# Design review: an antibody Fv against the molybdopterin synthase sulfur carrier subunit

Target sequence: MPVTVRYFAGARAAAGVDSETRDAGTLDELVGQLVASHGERLEKVLTACSFLVDGTSTRDRSLALAPGAVVDVLPPFAGG

Starting Fv: VH: QVQLVQSGAEVKKPGSSVKVSCKASGYTYDDEIDSWVRQAPGQGLEWMGRIFPVFGITNYAQKFQGRVTITADKSTSTAYMELSSLRSEDTAVYYCARAEEESPFMTAMGYWGQGTTVTVSS VL: QSVLTQPPSASGTPGQRVTISCSGSSSNMGNDFVNWYQQLPGTAPKLLIYDANERPRGVPDRFSGSKSGTSASLAISGLQSEDEADYYCAALDLSSHEVVFGGGIKLTVL

The predicted pose of the binder on its target:
């Protein structure tokens, strides 16, 4: 069951798409796949962005992603 | 091209509150970020906070935490900044600003309102 | 007192190149999220440079930005009388997620 990635604001411009799906078991694995398949601009965004996993903010990149999880890529905001 | 038009000048007494509005017109995107910056007379720029209206997420400078509230009304394309417990030191021009959409981190303020003068005096 | 350090003033003559500096710490200037604003007397600030060295549309290419370590620079070549203004650097502090400003530098064109 793939994970859905949704991009917002500057992350959307850097990714060139609004959303995509990936087969990843952890946030760290997902980020690695996104870095590998996208350009340098998105890679820089991912170093500083905020993540929501199913609407909940996280800074734990080892977090397990449930099948069908939704990961939002946001501008950096406090509360991570 | 986006334009930001702010509410008019205000004269307030110490201990009161002020609420400044910032209405956007022109082409806008759903996930825009608005910031508030003030400038006391003869002084530099001071960042107060910002809002990401799509998620209702706010981020306030520590100096203003507890006194500032930033809100947005997406139906009217208007952002608001409210500052409470006003002191004479809060006398300043208050600007709203919108993030430069080409910056991926949205911290650059690419579009600015005309400024709203708030004077706090007895 | 500003979080980022800028000299209080600078000057140059028409046609010359002037460089304006800004310095901070690793938490606010260890990244490329540095922006520059021009403020003409009596007006709102205007974005000149974003993300250390990017120029928004409509900003002449005689304005350029650079960054090394925890210091950033704004360069203005072909200096013109209308460049007389206050210039502010700004950065994102990644530990607090706050935007912080320099104290501003008054540029005089002699």
């Amino acid at each position: 069951m793939p994970v859905t990635v949704r991009y917002f604001a500057g992350a959307r411009a850097a990714a060139g798409v609004d959303s995509e799906t990936r087969d990843a078991g952890t946030l760290d694995e997902l980020v690695g796949q996104l870095v590998a398949s996208h350009g340098e601009r998105l890679e820089k965004v991912l170093t500083a962005c905020s993540f929501l996993v199913d609407g909940t903010s996280t800074r734990d990149r080892s977090l397990a992603l449930a099948p069908g999880a939704v990961v939002d890529v946001l501008p950096p905001f406090a509360g991570g | 091209q986006v334009q930001l038009v702010q509410s008019g000048a205000e004269v307030k007494k110490p201990g009161s509150s002020v609420k400044v509005s910032c209405k956007a017109s022109g082409y806008t995107y759903d996930d825009e970020i608005d910031s508030w910056v003030r400038q006391a007379p003869g002084q530099g720029l001071e960042w107060m906070g910002r809002i990401f209206p799509v998620f209702g997420i706010t981020n306030y400078a520590q100096k203003f935490q507890g006194r500032v509230t930033i809100t947005a009304d997406k139906s009217t394309s208007t952002a608001y900044m409210e500052l409470s417990s006003l002191r004479s030191e809060d006398t300043a021009v208050y600007y709203c600003a919108r993030a430069e959409e080409e910056s991926p981190f949205m911290t650059a303020m690419g579009y600015w309102g005309q400024g709203t003068t708030v004077t706090v005096s007895s | 007192q500003s979080v980022l350090t800028q000299p209080p003033s600078a000057s140059g003559t028409p046609g010359q190149r002037v460089t304006i500096s800004c310095s901070g710490s690793s938490s606010n200037m260890g990244n490329d999220f540095v922006n520059w604003y021009q403020q003409l007397p009596g007006t709102a600030p205007k974005l000149l440079i974003y993300d250390a060295n990017e120029r928004p549309r409509g900003v002449p290419d005689r304005f350029s930005g650079s960054k090394s370590g925890t210091s950033a620079s704004l360069a203005i070549s072909g200096l013109q009388s209308e460049d007389e203004a206050d210039y502010y650097c700004a950065a994102l502090d990644l530990s607090s997620h706050e935007v912080v400003f320099g104290g501003g530098i008054k540029l005089t064109v002699l």

The site on the sulfur carrier subunit included a hydrophobic strand surface (F8, L52, L74, P75), the tail that follows it (P76, F77, A78), the stretch from A9 to R12, and a helical flank (R41, K44, V45, A48). Target residues appear without a prefix. Binder residues carry H: for the heavy chain or L: for the light chain, numbered sequentially along each. All structures and outcomes here were computed, and none was measured. Each mutant was compared with the parent, the best design at that point.

## 1. Position H:55

The replacement was F to I at position H:55, in CDR-H2, where the ring lay against F8, L52 and L74. The modelled interface held steady, and the parent was kept. Isoleucine lost L52 but still reached F8 and L74, suggesting that a smaller hydrophobic side chain covered enough of this patch.

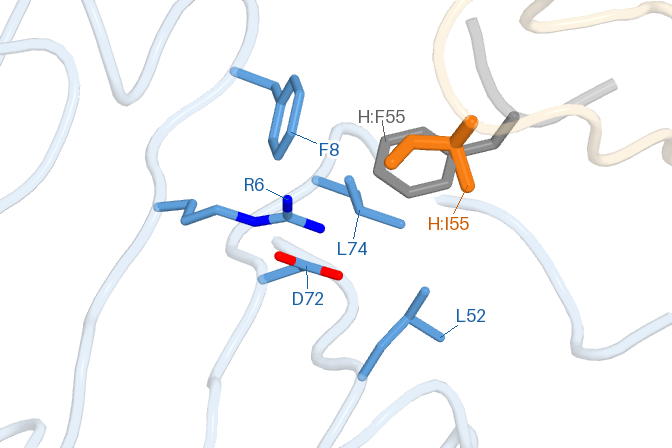
F to I at position H:55, with the old side chain gray, the new one orange, and target residues including F8, L52 and L74 blue. Dashes in these pictures mark polar contacts in a single prediction; some don't hold up in repeat predictions, and the text doesn't count them.

## 2. Positions H:52, H:105 and L:32

This mutant combined F to V at position H:52, F to H at position H:105 and D to M at position L:32. H:F52 had touched F8, P75 and F77, H:F105 had rested on K44, V45 and A48, and L:D32 had grazed K44. The modelled interface deteriorated sharply. No reliable pose emerged, so contacts could not apportion the blame.

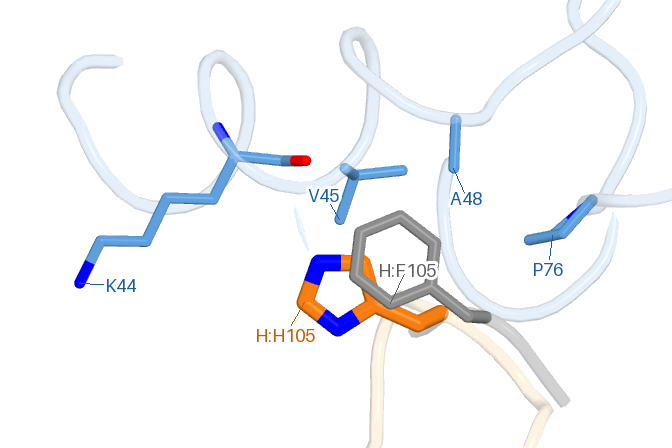
F to H at position H:105, with K44, V45, A48 and P76.

## 3. Position L:33

In CDR-L1, F to L at position L:33 replaced a ring resting on A48. The modelled interface was essentially unchanged, and the parent stayed. Leucine only brushed A48, so close packing there appeared dispensable.

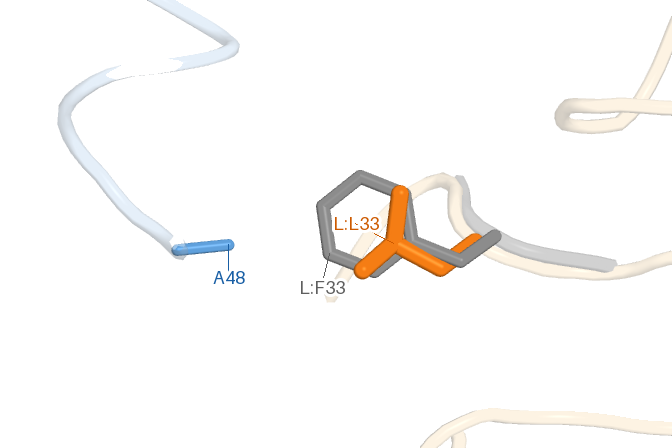
F to L at position L:33, beside A48.

## 4. Position L:33

The same ring over A48 was changed from F to H at position L:33. The modelled interface deteriorated. Histidine, like leucine, scarcely reached A48, so contacts alone did not explain the difference. Its greater polarity may have suited this spot poorly.

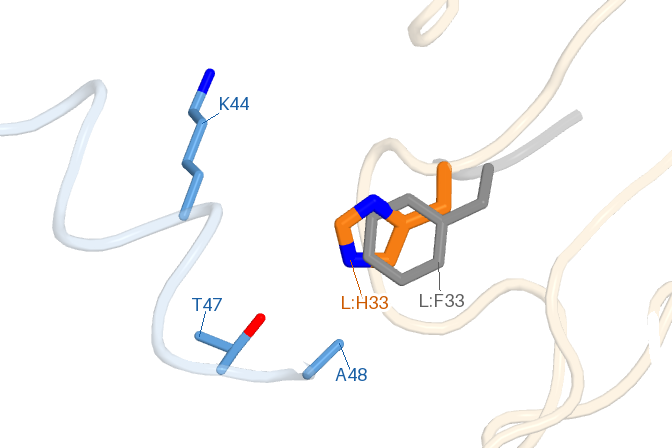
F to H at position L:33, with K44, T47 and A48.

## 5. Positions H:31, H:57 and H:59

The replacements were D to E at position H:31, I to L at position H:57 and N to F at position H:59. H:D31 had formed a salt bridge with R12 and a hydrogen bond to the A9 backbone, while the other two lay against F77.

The modelled interface stayed about level, and none was adopted. H:E31 kept the polar interactions and added packing on F8 and A9. H:L57 and H:F59 left F77, and H:F52 lost F8, so gains and losses may have cancelled.

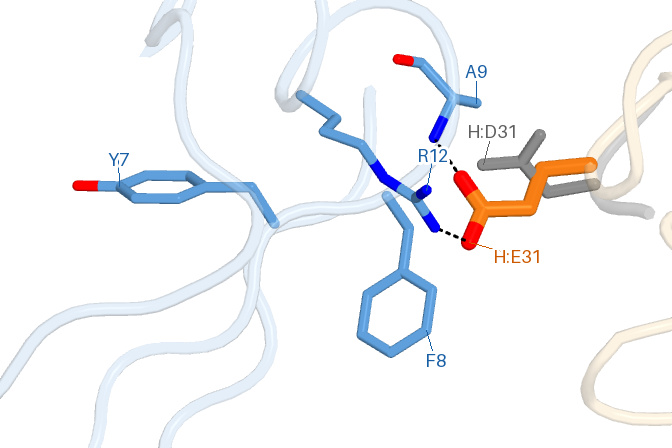
D to E at position H:31, with Y7, F8, A9 and R12.

## 6. Position H:59

Here N to V at position H:59 altered a neighbour of F77. There was little change in the modelled interface, and the parent remained. Valine made no lasting target contact, H:I57 lost F77 and H:I33 lost P75. However, H:R50 moved its hydrogen bond from the P76 backbone to that of F77, H:F52 reached A78 and H:M106 reached F77. The tail apparently had another, comparable way to settle.

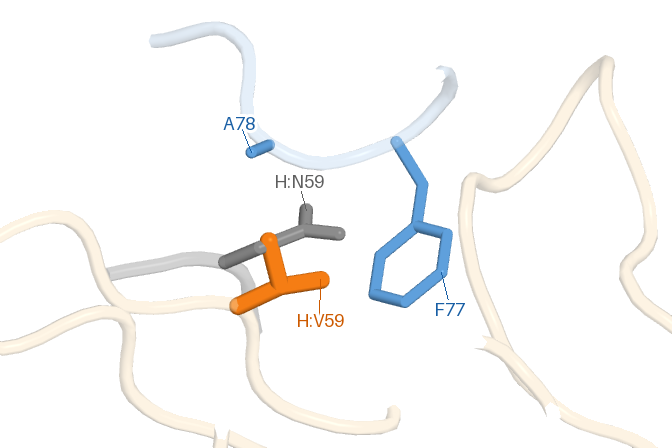
N to V at position H:59, with F77 and A78.

## 7. Position H:105

In CDR-H3, F to H at position H:105 was made alone, changing the ring that covered K44, V45 and A48. The modelled interface deteriorated severely, and the binder could not be placed with confidence. A bulky polar ring may have fitted badly against V45 and A48. This replacement alone could have accounted for the result of mutant 2.

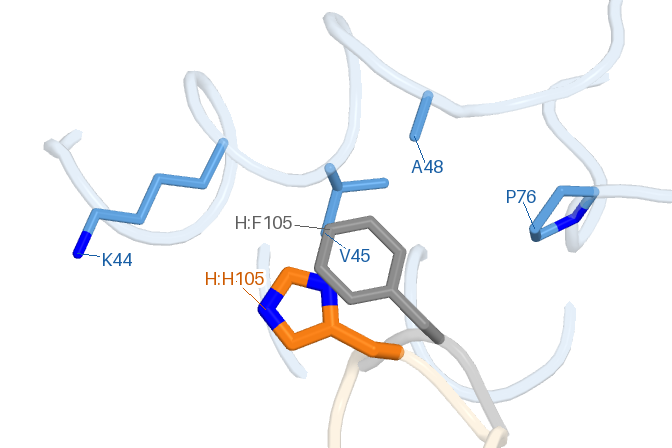
F to H at position H:105, laid onto the parent's pose, with K44, V45, A48 and P76.

## 8. Positions H:52, H:106 and L:92

This mutant carried F to A at position H:52, M to K at position H:106 and L to Y at position L:92. H:F52 had contacted F8, P75 and F77, H:M106 had covered A9 and G10, and L:L92 had skimmed P76. A large deterioration of the modelled interface followed, with no dependable pose. Lost aromatic packing, a buried charge and crowding near P76 were all plausible causes, but none was isolated.

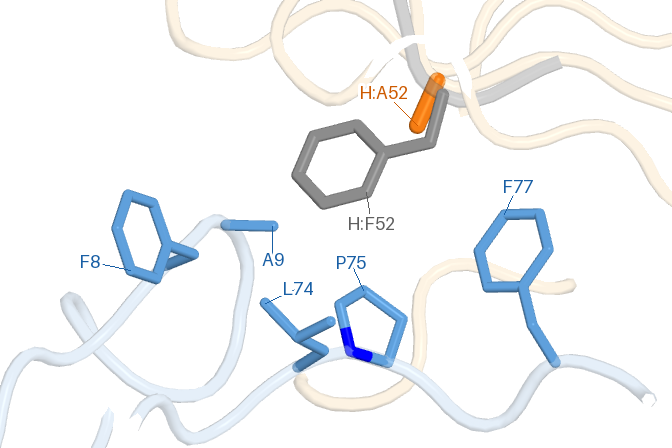
F to A at position H:52, laid onto the parent's pose, with F8, P75 and F77.

## 9. Position H:105

With F to S at position H:105, a small polar side chain replaced the ring on K44, V45 and A48. The modelled interface improved, and this mutant became the parent.

Serine only grazed P75 and P76, but L:F33 gained K44, L:L94 gained A48 and H:F55 gained D72. Removing bulk probably let the light chain settle against the helical flank. That would also fit histidine, which gave up hydrophobic character without freeing much room.

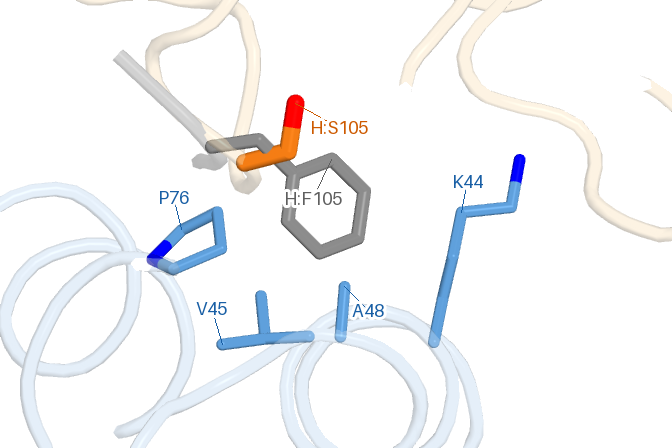
F to S at position H:105, with K44, V45, A48 and P76.

## 10. Positions H:31, L:33 and L:97

The new parent received D to E at position H:31, F to L at position L:33 and H to F at position L:97. H:D31 had engaged A9 and R12, and L:F33 had touched K44 and A48. L:H97 had lain against P76 and F77, hydrogen bonding to R59 and the F77 backbone.

The modelled interface deteriorated. The binder took a different pose, with H:E31 off the target, L:L33 on L52, and L:F97 on A9, P75 and F77. Losing the R12 salt bridge may have contributed, though the shift could not be traced to one replacement.

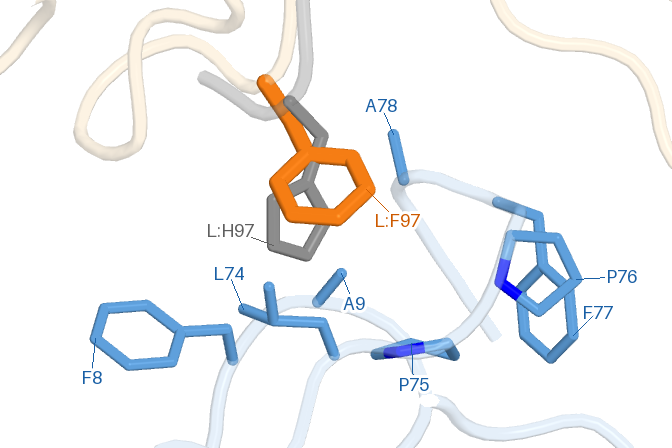
H to F at position L:97, with the parent laid onto the new pose, near A9, P75 and F77.

## 11. Positions H:31, H:55 and H:59

This mutant joined D to W at position H:31, F to M at position H:55 and N to V at position H:59. H:D31 had bonded to A9 and R12, H:F55 had spanned F8, L52, D72 and L74, and H:N59 had touched F77.

Together they made the modelled interface deteriorate. Tryptophan lay against F8, A9 and R12 without the salt bridge or hydrogen bond, methionine kept only F8 and L74, and valine stayed on F77. Either the lost polar bonds or the thinner strand coverage could have been responsible.

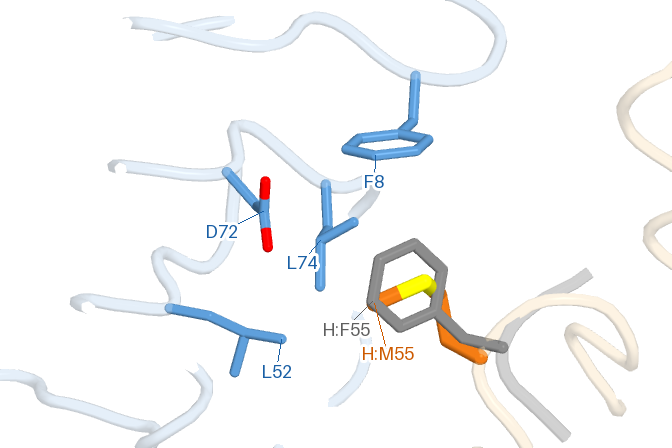
F to M at position H:55, with F8, L52, D72 and L74.

## 12. Positions H:102, H:104 and L:97

The replacements were E to G at position H:102, P to L at position H:104 and H to F at position L:97. The H:E102 backbone had hydrogen bonded to R41, H:P104 had touched R41 and V45, and L:H97 had engaged R59, P76 and F77.

The modelled interface improved greatly, and all three passed into the parent. H:G102 made only slight contact with R41, but H:L104 spread across R41, K44 and V45, and L:F97 lay against R59, P76, F77 and A78. H:S105 also settled onto P76. Broader nonpolar packing probably outweighed the hydrogen bonds lost at R41 and R59. No replacement could be credited alone, and L:F97 had also been present in mutant 10.

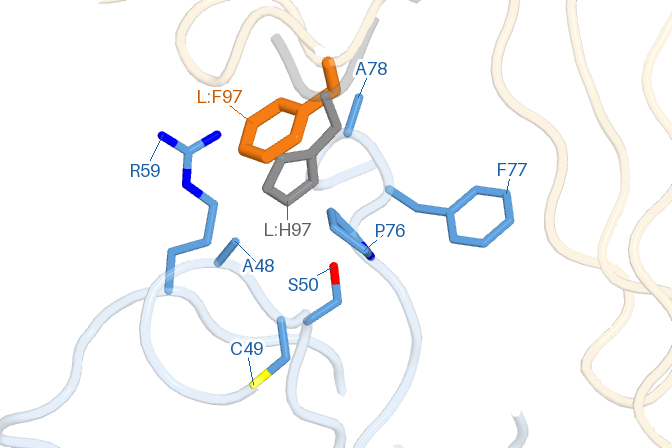
H to F at position L:97, with R59, P76, F77 and A78.

## 13. Position H:32

In CDR-H1, E to P at position H:32 changed a residue with no persistent target contact. The modelled interface neither improved nor deteriorated appreciably, so glutamate stayed. Proline also remained off the target. H:D31 lost F8 and A9, perhaps offset by a hydrogen bond from the H:D30 backbone to R12, H:I33 reaching F77, and a salt bridge from L:E54 to R41.

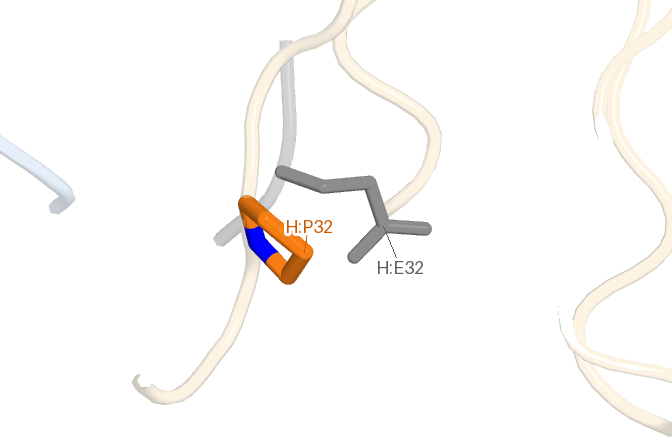
E to P at position H:32, with no target residue near enough to draw.

## 14. Position H:106

The replacement M to G at position H:106 removed a side chain lying on A9, G10 and P75. The modelled interface improved, giving a new parent. Glycine had no stable target contact, and H:D31 lost its packing on A9. However, H:E32 now touched A9 and formed a salt bridge with R12, which H:Y29 also reached. The vacated space probably let CDR-H1 engage more fully.

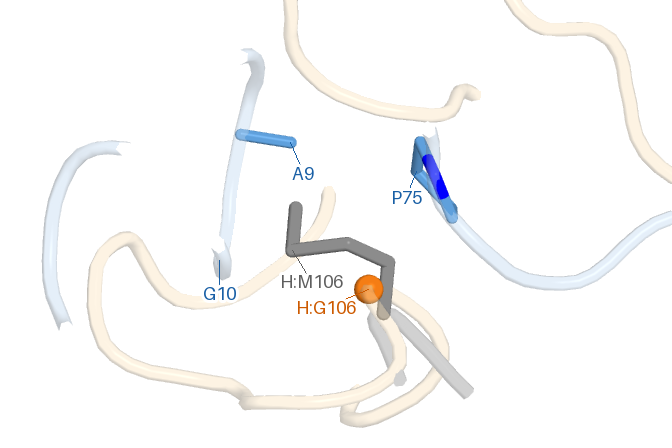
M to G at position H:106, with A9, G10 and P75.

## 15. Position H:33

Here I to W at position H:33 enlarged a side chain seated on P75 and F77. The modelled interface deteriorated, and isoleucine was retained. Tryptophan kept only F77. Although L:L94 gained P76, H:Y29 lost R12, the H:E32 salt bridge broke, and H:R50 no longer lay against F77. The large indole likely displaced its neighbours.

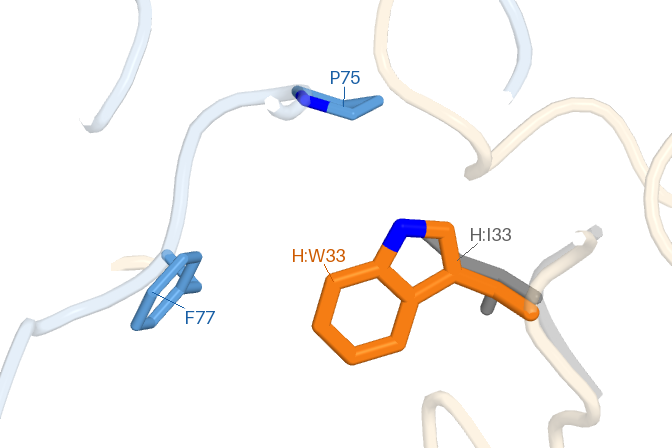
I to W at position H:33, with P75 and F77.

## The resulting design and what the target favored

Best design overall: VH: QVQLVQSGAEVKKPGSSVKVSCKASGYTYDDEIDSWVRQAPGQGLEWMGRIFPVFGITNYAQKFQGRVTITADKSTSTAYMELSSLRSEDTAVYYCARAEEGSLSGTAMGYWGQGTTVTVSS VL: QSVLTQPPSASGTPGQRVTISCSGSSSNMGNDFVNWYQQLPGTAPKLLIYDANERPRGVPDRFSGSKSGTSASLAISGLQSEDEADYYCAALDLSSFEVVFGGGIKLTVL

This was mutant 14, carrying H:G102, H:L104, H:S105, H:G106 and L:F97. Its modelled interface was confidently predicted and greatly improved over the start.

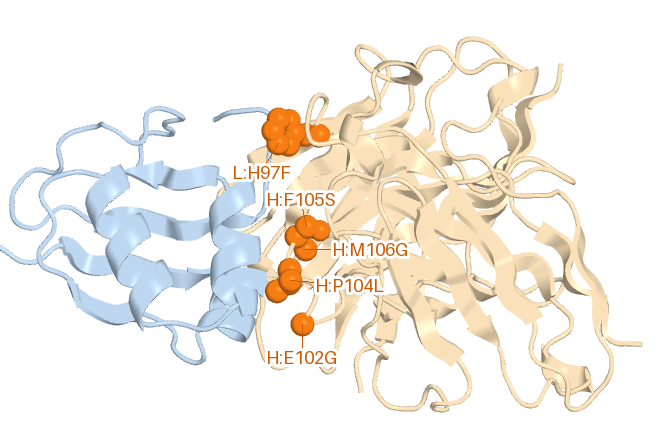
The whole final complex, with the target pale blue, the binder pale orange, and side chains that differ from the start as orange spheres.

The predictions favored hydrophobic cover for the strand surface and tail, supplied by H:I33, H:F52, H:F55 and L:F97, with H:R50 hydrogen bonding to the P76 backbone. Isoleucine also served at H:55 and valine at H:59, while H:52 and L:97 were never varied alone. On the helical flank, the favored design placed leucine at H:104 and a nonpolar residue at L:33. Acidic side chains met the basic rim: H:D31 and H:E32 at R12, L:D32 at K44, and L:E54 at R41.

The predictions also favored small residues at H:105 and H:106, where giving up direct contacts apparently let other loops reach the target. They disfavored histidine at H:105 or L:33, tryptophan at H:33 and, less certainly because only combinations were tried, shrinking H:F52 or removing the acid at H:31.